A nanobody against a Lactobacillaceae phosphoesterase

The nanobody covers a patch of loops on its target, a phosphoesterase from Lactobacillaceae, where acidic side chains lie beside hydrophobic ones. All structures and binding outcomes here are predicted by computer, not measured in an assay.

Target sequence: MKIVVVSDSHGDRAIIQELVNKYAGQVDAIFHCGDSELPADDPLVSQLRIVQGNMDFAEFPDHLVQEISGKRILLTHGHHQNVNGGMLNLELYARSLSADIVLFGHTHQLGAVFDDQMLFVNPGSIAYPRGQYAGLGGTYAIISMDQRNYTVQYYNRQFEPVANLELRFPF

Starting nanobody: QVQLVESGGGLVQPGGSLRLSCAASRSLGSFYIVGWYRQAPGKERESVASHSSTGTINYADSVKGRFTISRDNAKNTVYLQMNSLKPEDTAVYYCTTIDEELDEKSWGQGTQVTVSS

Numbering runs sequentially along each chain, not by an antibody scheme. Every candidate mutates the running best nanobody and is compared with it.

1. Q: Is Phe31Thr bad news for binding? A: No, good news: predicted binding rises, and this candidate becomes the running best. In CDR1, Phe31 only grazes target Met55, and threonine finds no lasting partner. Elsewhere, the binder's Ser52, Thr54 and Thr56 gain hydrogen bonds to target Glu37, while its Asp61 stops packing on target Asp41. The benefit seems indirect, perhaps from letting CDR2 hydroxyls settle around the carboxylate.

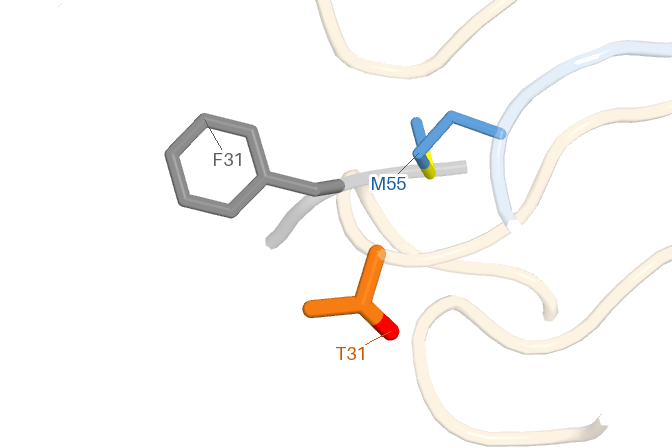
Phe31Thr beside target Met55, with the old side chain gray, the new one orange and target residues blue, as in all close-ups. The close-ups each come from a single predicted structure, whose polar contacts are dashed; the description keeps to bonds found in a majority of the models.

2. Q: Do Gly35Val, Leu102Phe and Asp103Ile together improve or worsen binding? A: They greatly worsen it in the prediction and are dropped. Beforehand, Gly35 in CDR1 brushes target Phe57, while in CDR3 Leu102 brushes target Asn54 and Asp103 rests on target His80. The candidate cannot be placed reliably on the target. Added hydrophobic bulk may crowd the interface, but no single mutation can be blamed.

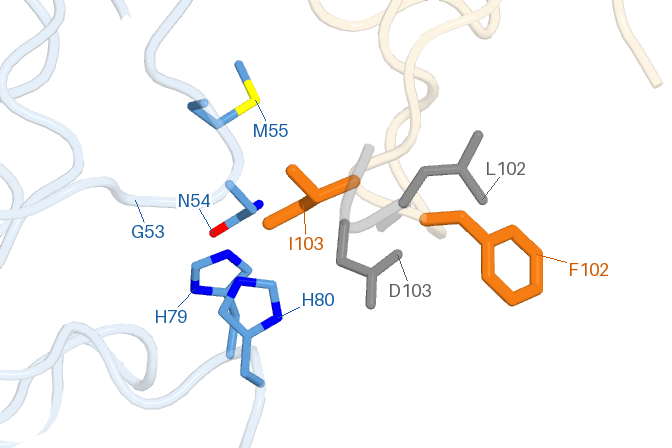
Asp103Ile and Leu102Phe, laid onto the earlier design's pose, near target Asn54, Met55, His79 and His80.

3. Q: Would Thr96Phe be preferred over the running best for engaging the target? A: No, the running best is predicted to bind far better and stays. Thr96 in CDR3 lies against target Phe57, and with phenylalanine there no dependable binding mode emerges. Two aromatic rings can stack, but this spot may lack room for a second rigid ring.

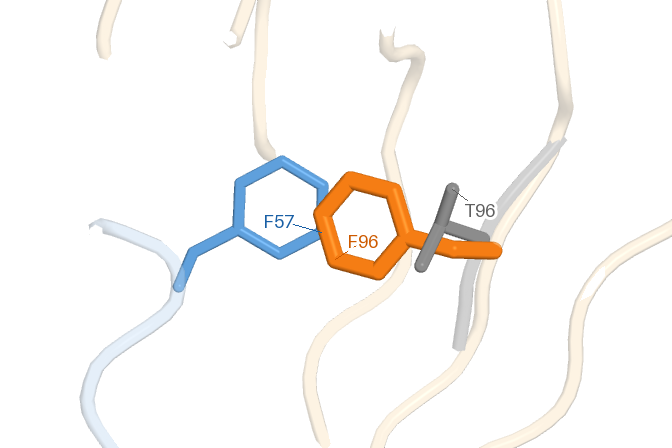
Thr96Phe, laid onto the earlier design's pose, beside target Phe57.

4. Q: What are Ile33Gly, Ser52Tyr and Leu102Arg likely to do to binding? A: Likely enhance it, by the prediction, and all three are carried forward. In CDR1, Ile33 packs against target Met55 and Phe57, whereas glycine just skims Phe57. In CDR2, position 52 trades serine's hydrogen bond to target Glu37 for tyrosine's packing on Glu37 and Phe57, plus a hydrogen bond to the Phe57 backbone. Arg102 in CDR3 loses leucine's faint contact with target Asn54. Packing also shifts nearby: the binder's Ile98 gains contact with target Met55, while its Ser47 and Thr96 ease off Phe57. Glycine may make room for tyrosine, but the credit belongs to the set.

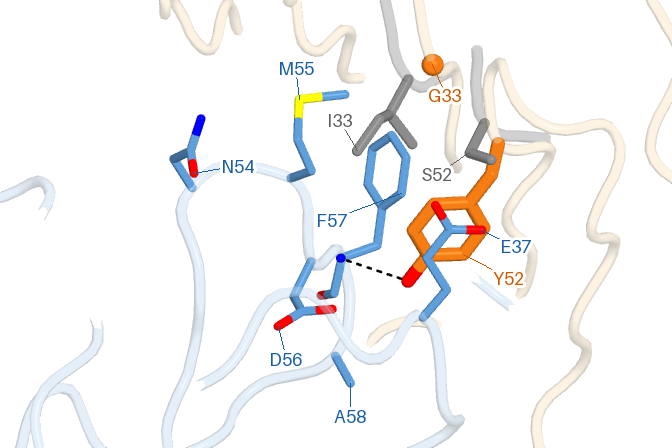
Ser52Tyr and Ile33Gly among target Glu37, Met55, Asp56 and Phe57.

5. Q: Which direction does binding move with Lys105Val? A: Sharply downward in the prediction, so lysine stays. Lys105 in CDR3 lightly touches target Gln52, Asp56 and Phe57, and valine keeps none of these contacts. Such light contacts hardly explain so large a loss, though a long, positive side chain plausibly suits this acidic surface.

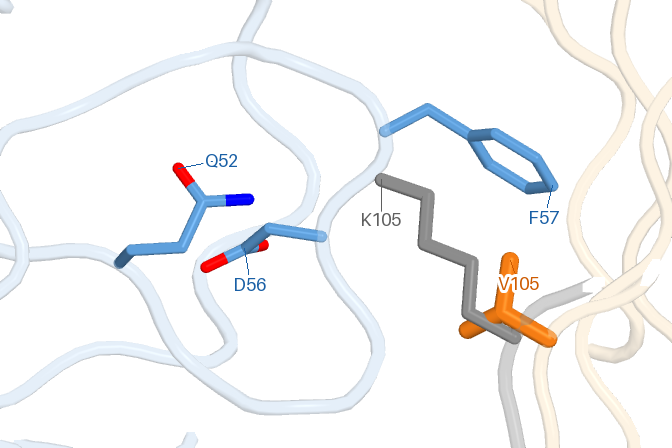
Lys105Val near target Gln52, Asp56 and Phe57.

6. Q: Imagine a binder that differs from the running best only by Thr96Lys. How would its affinity compare? A: Predicted affinity is higher, making it the new running best. Thr96 by now only grazes target Phe57, whereas lysine lies against the ring. The binder's Lys105 also gains a hydrogen bond to the backbone of target Asn54, while its Asp103 loses one to that residue. A long, flexible chain may reach the ring without crowding it.

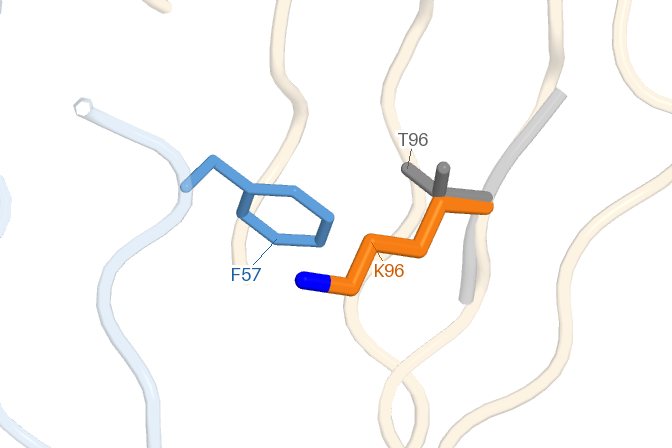
Thr96Lys beside target Phe57.

7. Q: Are Tyr52Phe, Thr54Trp and Tyr59Phe bad news for binding? A: Yes, predicted binding suffers badly, and the set is discarded. In CDR2 of the running best, Tyr52 hydrogen-bonds to the target's Phe57 backbone, Thr54 hydrogen-bonds to target Glu37, and Tyr59 skims target Pro39 and Asp41. The candidate's placement is too uncertain to read new contacts. Each mutation removes a hydroxyl and tryptophan adds bulk, but their effects cannot be separated here.

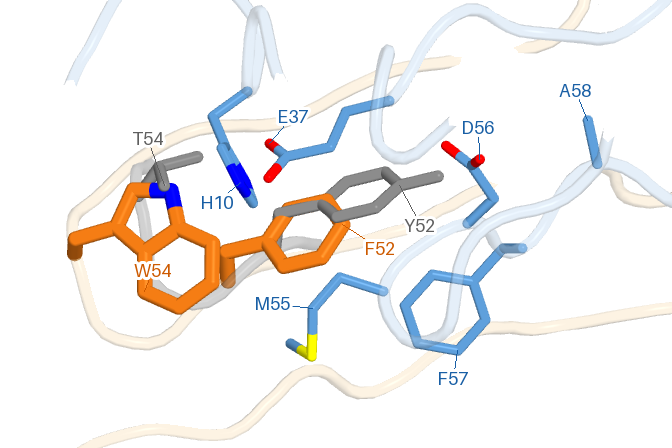
Tyr52Phe and Thr54Trp near target His10, Glu37, Asp56 and Phe57.

8. Q: Does Tyr52Phe alone improve or worsen binding? A: It worsens predicted binding, so tyrosine stays. Phenylalanine still packs against target Glu37 and Phe57, but loses the contact with target Asp56 and the hydrogen bond to the Phe57 backbone. The hydroxyl is the only chemical difference, which suggests that it helps anchor the ring.

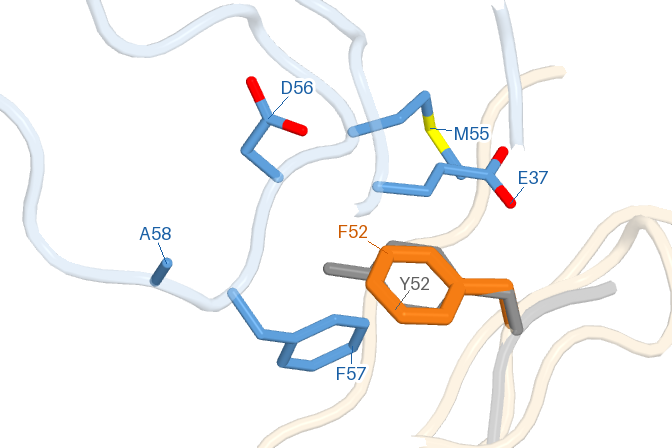
Tyr52Phe among target Glu37, Asp56 and Phe57.

9. Q: Would a candidate with Gly29Ser, Tyr52Phe and Glu100Lys be preferred over the running best? A: No, the running best is expected to bind far better and stays. Position 29 in CDR1 has no lasting target contact either way, and Phe52 again lacks tyrosine's hydrogen bond. In CDR3, Lys100 keeps glutamate's packing on target Met55, but the salt bridge with target Arg130 gives way to two positive charges close together. New hydrogen bonds from the binder's Tyr32 to target His10 and Glu37 do not compensate. Repulsion may explain why this fares worse than Tyr52Phe alone, though Gly29Ser could contribute.

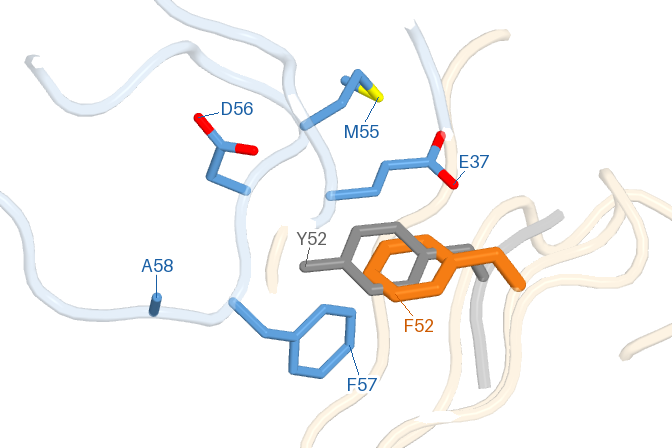
Tyr52Phe near target Glu37, Met55 and Phe57.

10. Q: What is Thr56His likely to do to binding? A: Likely diminish it greatly, by the prediction, so it is set aside. Thr56 in CDR2 hydrogen-bonds to target Glu37, whereas histidine rests on target Gly11. The bond from the binder's Lys105 to the target's Asn54 backbone also disappears. The larger ring seems unable to serve the carboxylate as a short hydroxyl does.

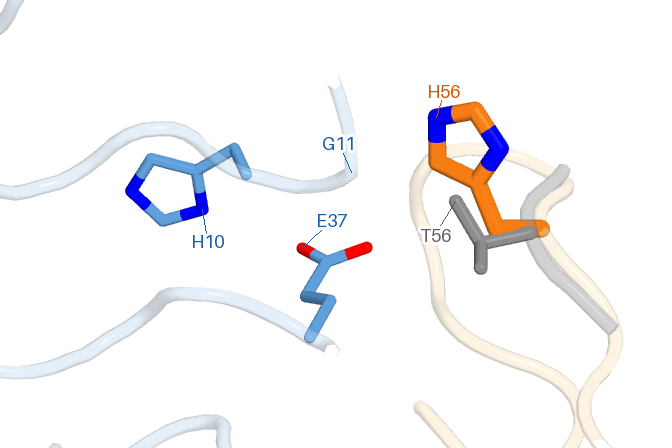
Thr56His near target His10, Gly11 and Glu37.

11. Q: Which direction does binding move with Thr56Gly? A: Steeply downward in the prediction, and threonine is retained. Glycine has no side chain to bond with target Glu37. The binder's Tyr52 also loses its packing on target Asp56, and its Thr54 loses packing on Glu37. Threonine may therefore steady its CDR2 neighbors too.

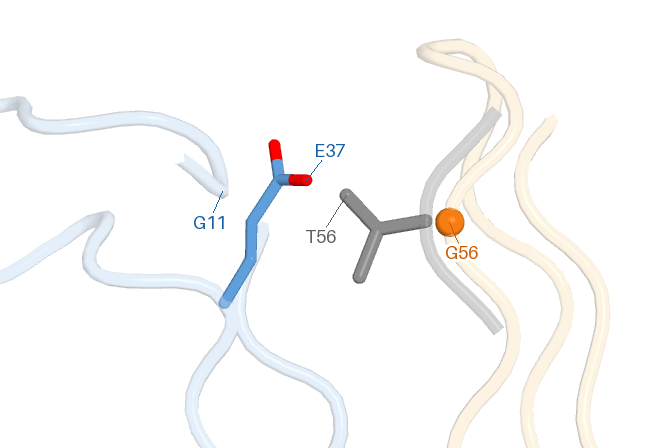
Thr56Gly near target Gly11 and Glu37.

12. Q: Imagine the running best with only Thr56Gln changed. How would its affinity compare? A: Predicted affinity is far lower, so the running best stands. Glutamine hydrogen-bonds to the backbone of target Glu37 instead of its side chain. The binder also loses Tyr52's packing on target Asp56, Thr54's on Glu37, and Lys105's bond to the target's Asn54 backbone. Polarity alone is apparently not enough, and the donor probably needs the right reach.

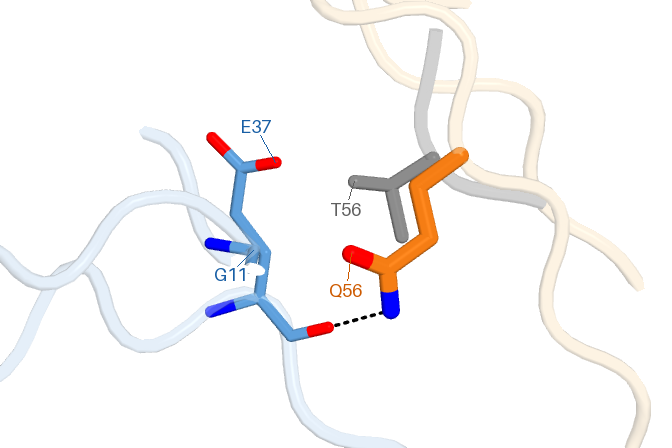
Thr56Gln near target Gly11 and Glu37.

13. Q: Are Gly33Leu, Tyr59Arg and Lys105Leu bad news for binding? A: Yes, predicted binding drops heavily, and none is kept. Beforehand, Gly33 skims target Phe57, Tyr59 skims target Pro39 and Asp41, and Lys105 bonds to the target's Asn54 backbone. The candidate has no trustworthy modelled position. Leu33 could crowd the binder's Tyr52, and Leu105 has no side-chain donor, but neither effect is isolated.

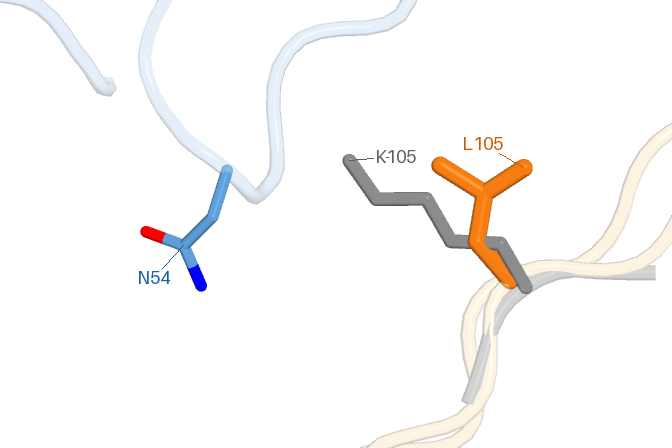
Lys105Leu, laid onto the earlier design's pose, beside target Asn54.

14. Q: Does Gly35Trp improve or worsen binding? A: It worsens predicted binding severely, so glycine remains. Gly35 sits just within reach of target Phe57, and with tryptophan no convincing complex forms in the model. The indole probably fills space the target's ring needs, which would also fit the earlier set containing Gly35Val.

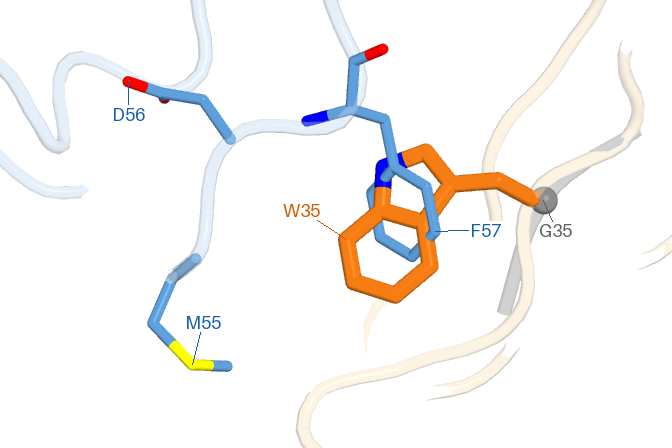
Gly35Trp, laid onto the earlier design's pose, near target Met55, Asp56 and Phe57.

15. Q: Would Lys96Asn be preferred over the running best? A: No, the running best is predicted to bind better, and lysine stays. Asparagine still lies against target Phe57, and the binder's framework Arg45 gains a salt bridge with target Glu59, but its Lys105 loses the bond to the target's Asn54 backbone. Lysine's length or charge may supply something that threonine, phenylalanine and asparagine do not.

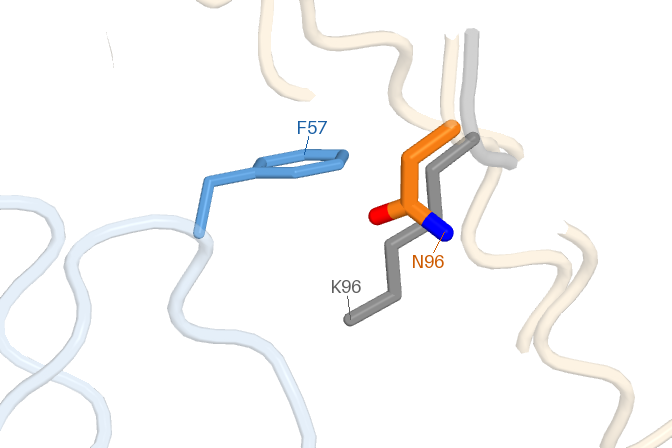
Lys96Asn beside target Phe57.

16. Q: What is Tyr52Arg likely to do to binding? A: Likely diminish it greatly, by the prediction, so it is rejected. Tyr52 nestles against target Glu37, Asp56 and Phe57 and bonds to the Phe57 backbone, whereas the arginine candidate cannot be positioned with any certainty. Despite the nearby acids, positive charge seems a poor substitute for a hydroxyl-bearing ring.

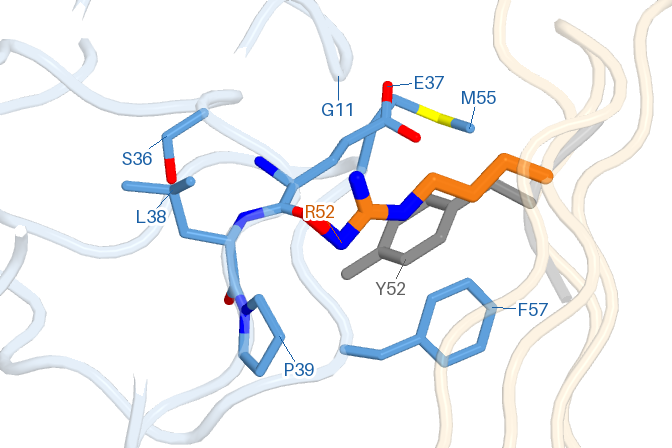
Tyr52Arg near target Glu37, Pro39, Met55 and Phe57.

The best design overall is candidate 6, carrying Phe31Thr, Ile33Gly, Ser52Tyr, Thr96Lys and Leu102Arg. It is predicted to bind far better than the start, with a confidently modelled interface.

Final nanobody: QVQLVESGGGLVQPGGSLRLSCAASRSLGSTYGVGWYRQAPGKERESVASHYSTGTINYADSVKGRFTISRDNAKNTVYLQMNSLKPEDTAVYYCKTIDEERDEKSWGQGTQVTVSS

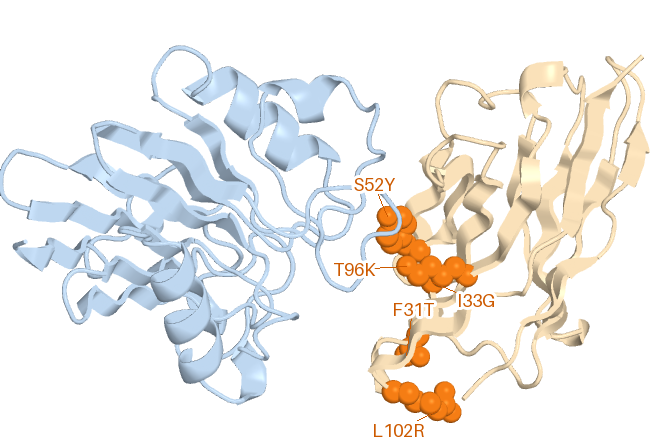
The final complex, with the target pale blue, the binder pale orange and side chains that differ from the start as orange spheres.

The predictions favor a binder that surrounds target Phe57 without crowding it. The binder's Tyr37 and Tyr52 both pack against that residue and hydrogen-bond to its backbone, while Ser50, Ile98 and the long, flexible Lys96 add packing. Glycine at binder position 35, and perhaps at 33, appears to leave room. Target Glu37 suits short hydroxyl donors, Thr54 and especially Thr56, with the binder's Asn58 bonding to its backbone. In CDR3, the models favor Lys105 reaching the target's Asn54 backbone, and pair Glu100 with target Arg130 while it and Ile98 cover target Met55.

The predictions argue against large rings at binder positions 35 and 96, replacing Tyr52 or Thr56, a hydrophobic residue at 105 and, less certainly, a positive charge at 100.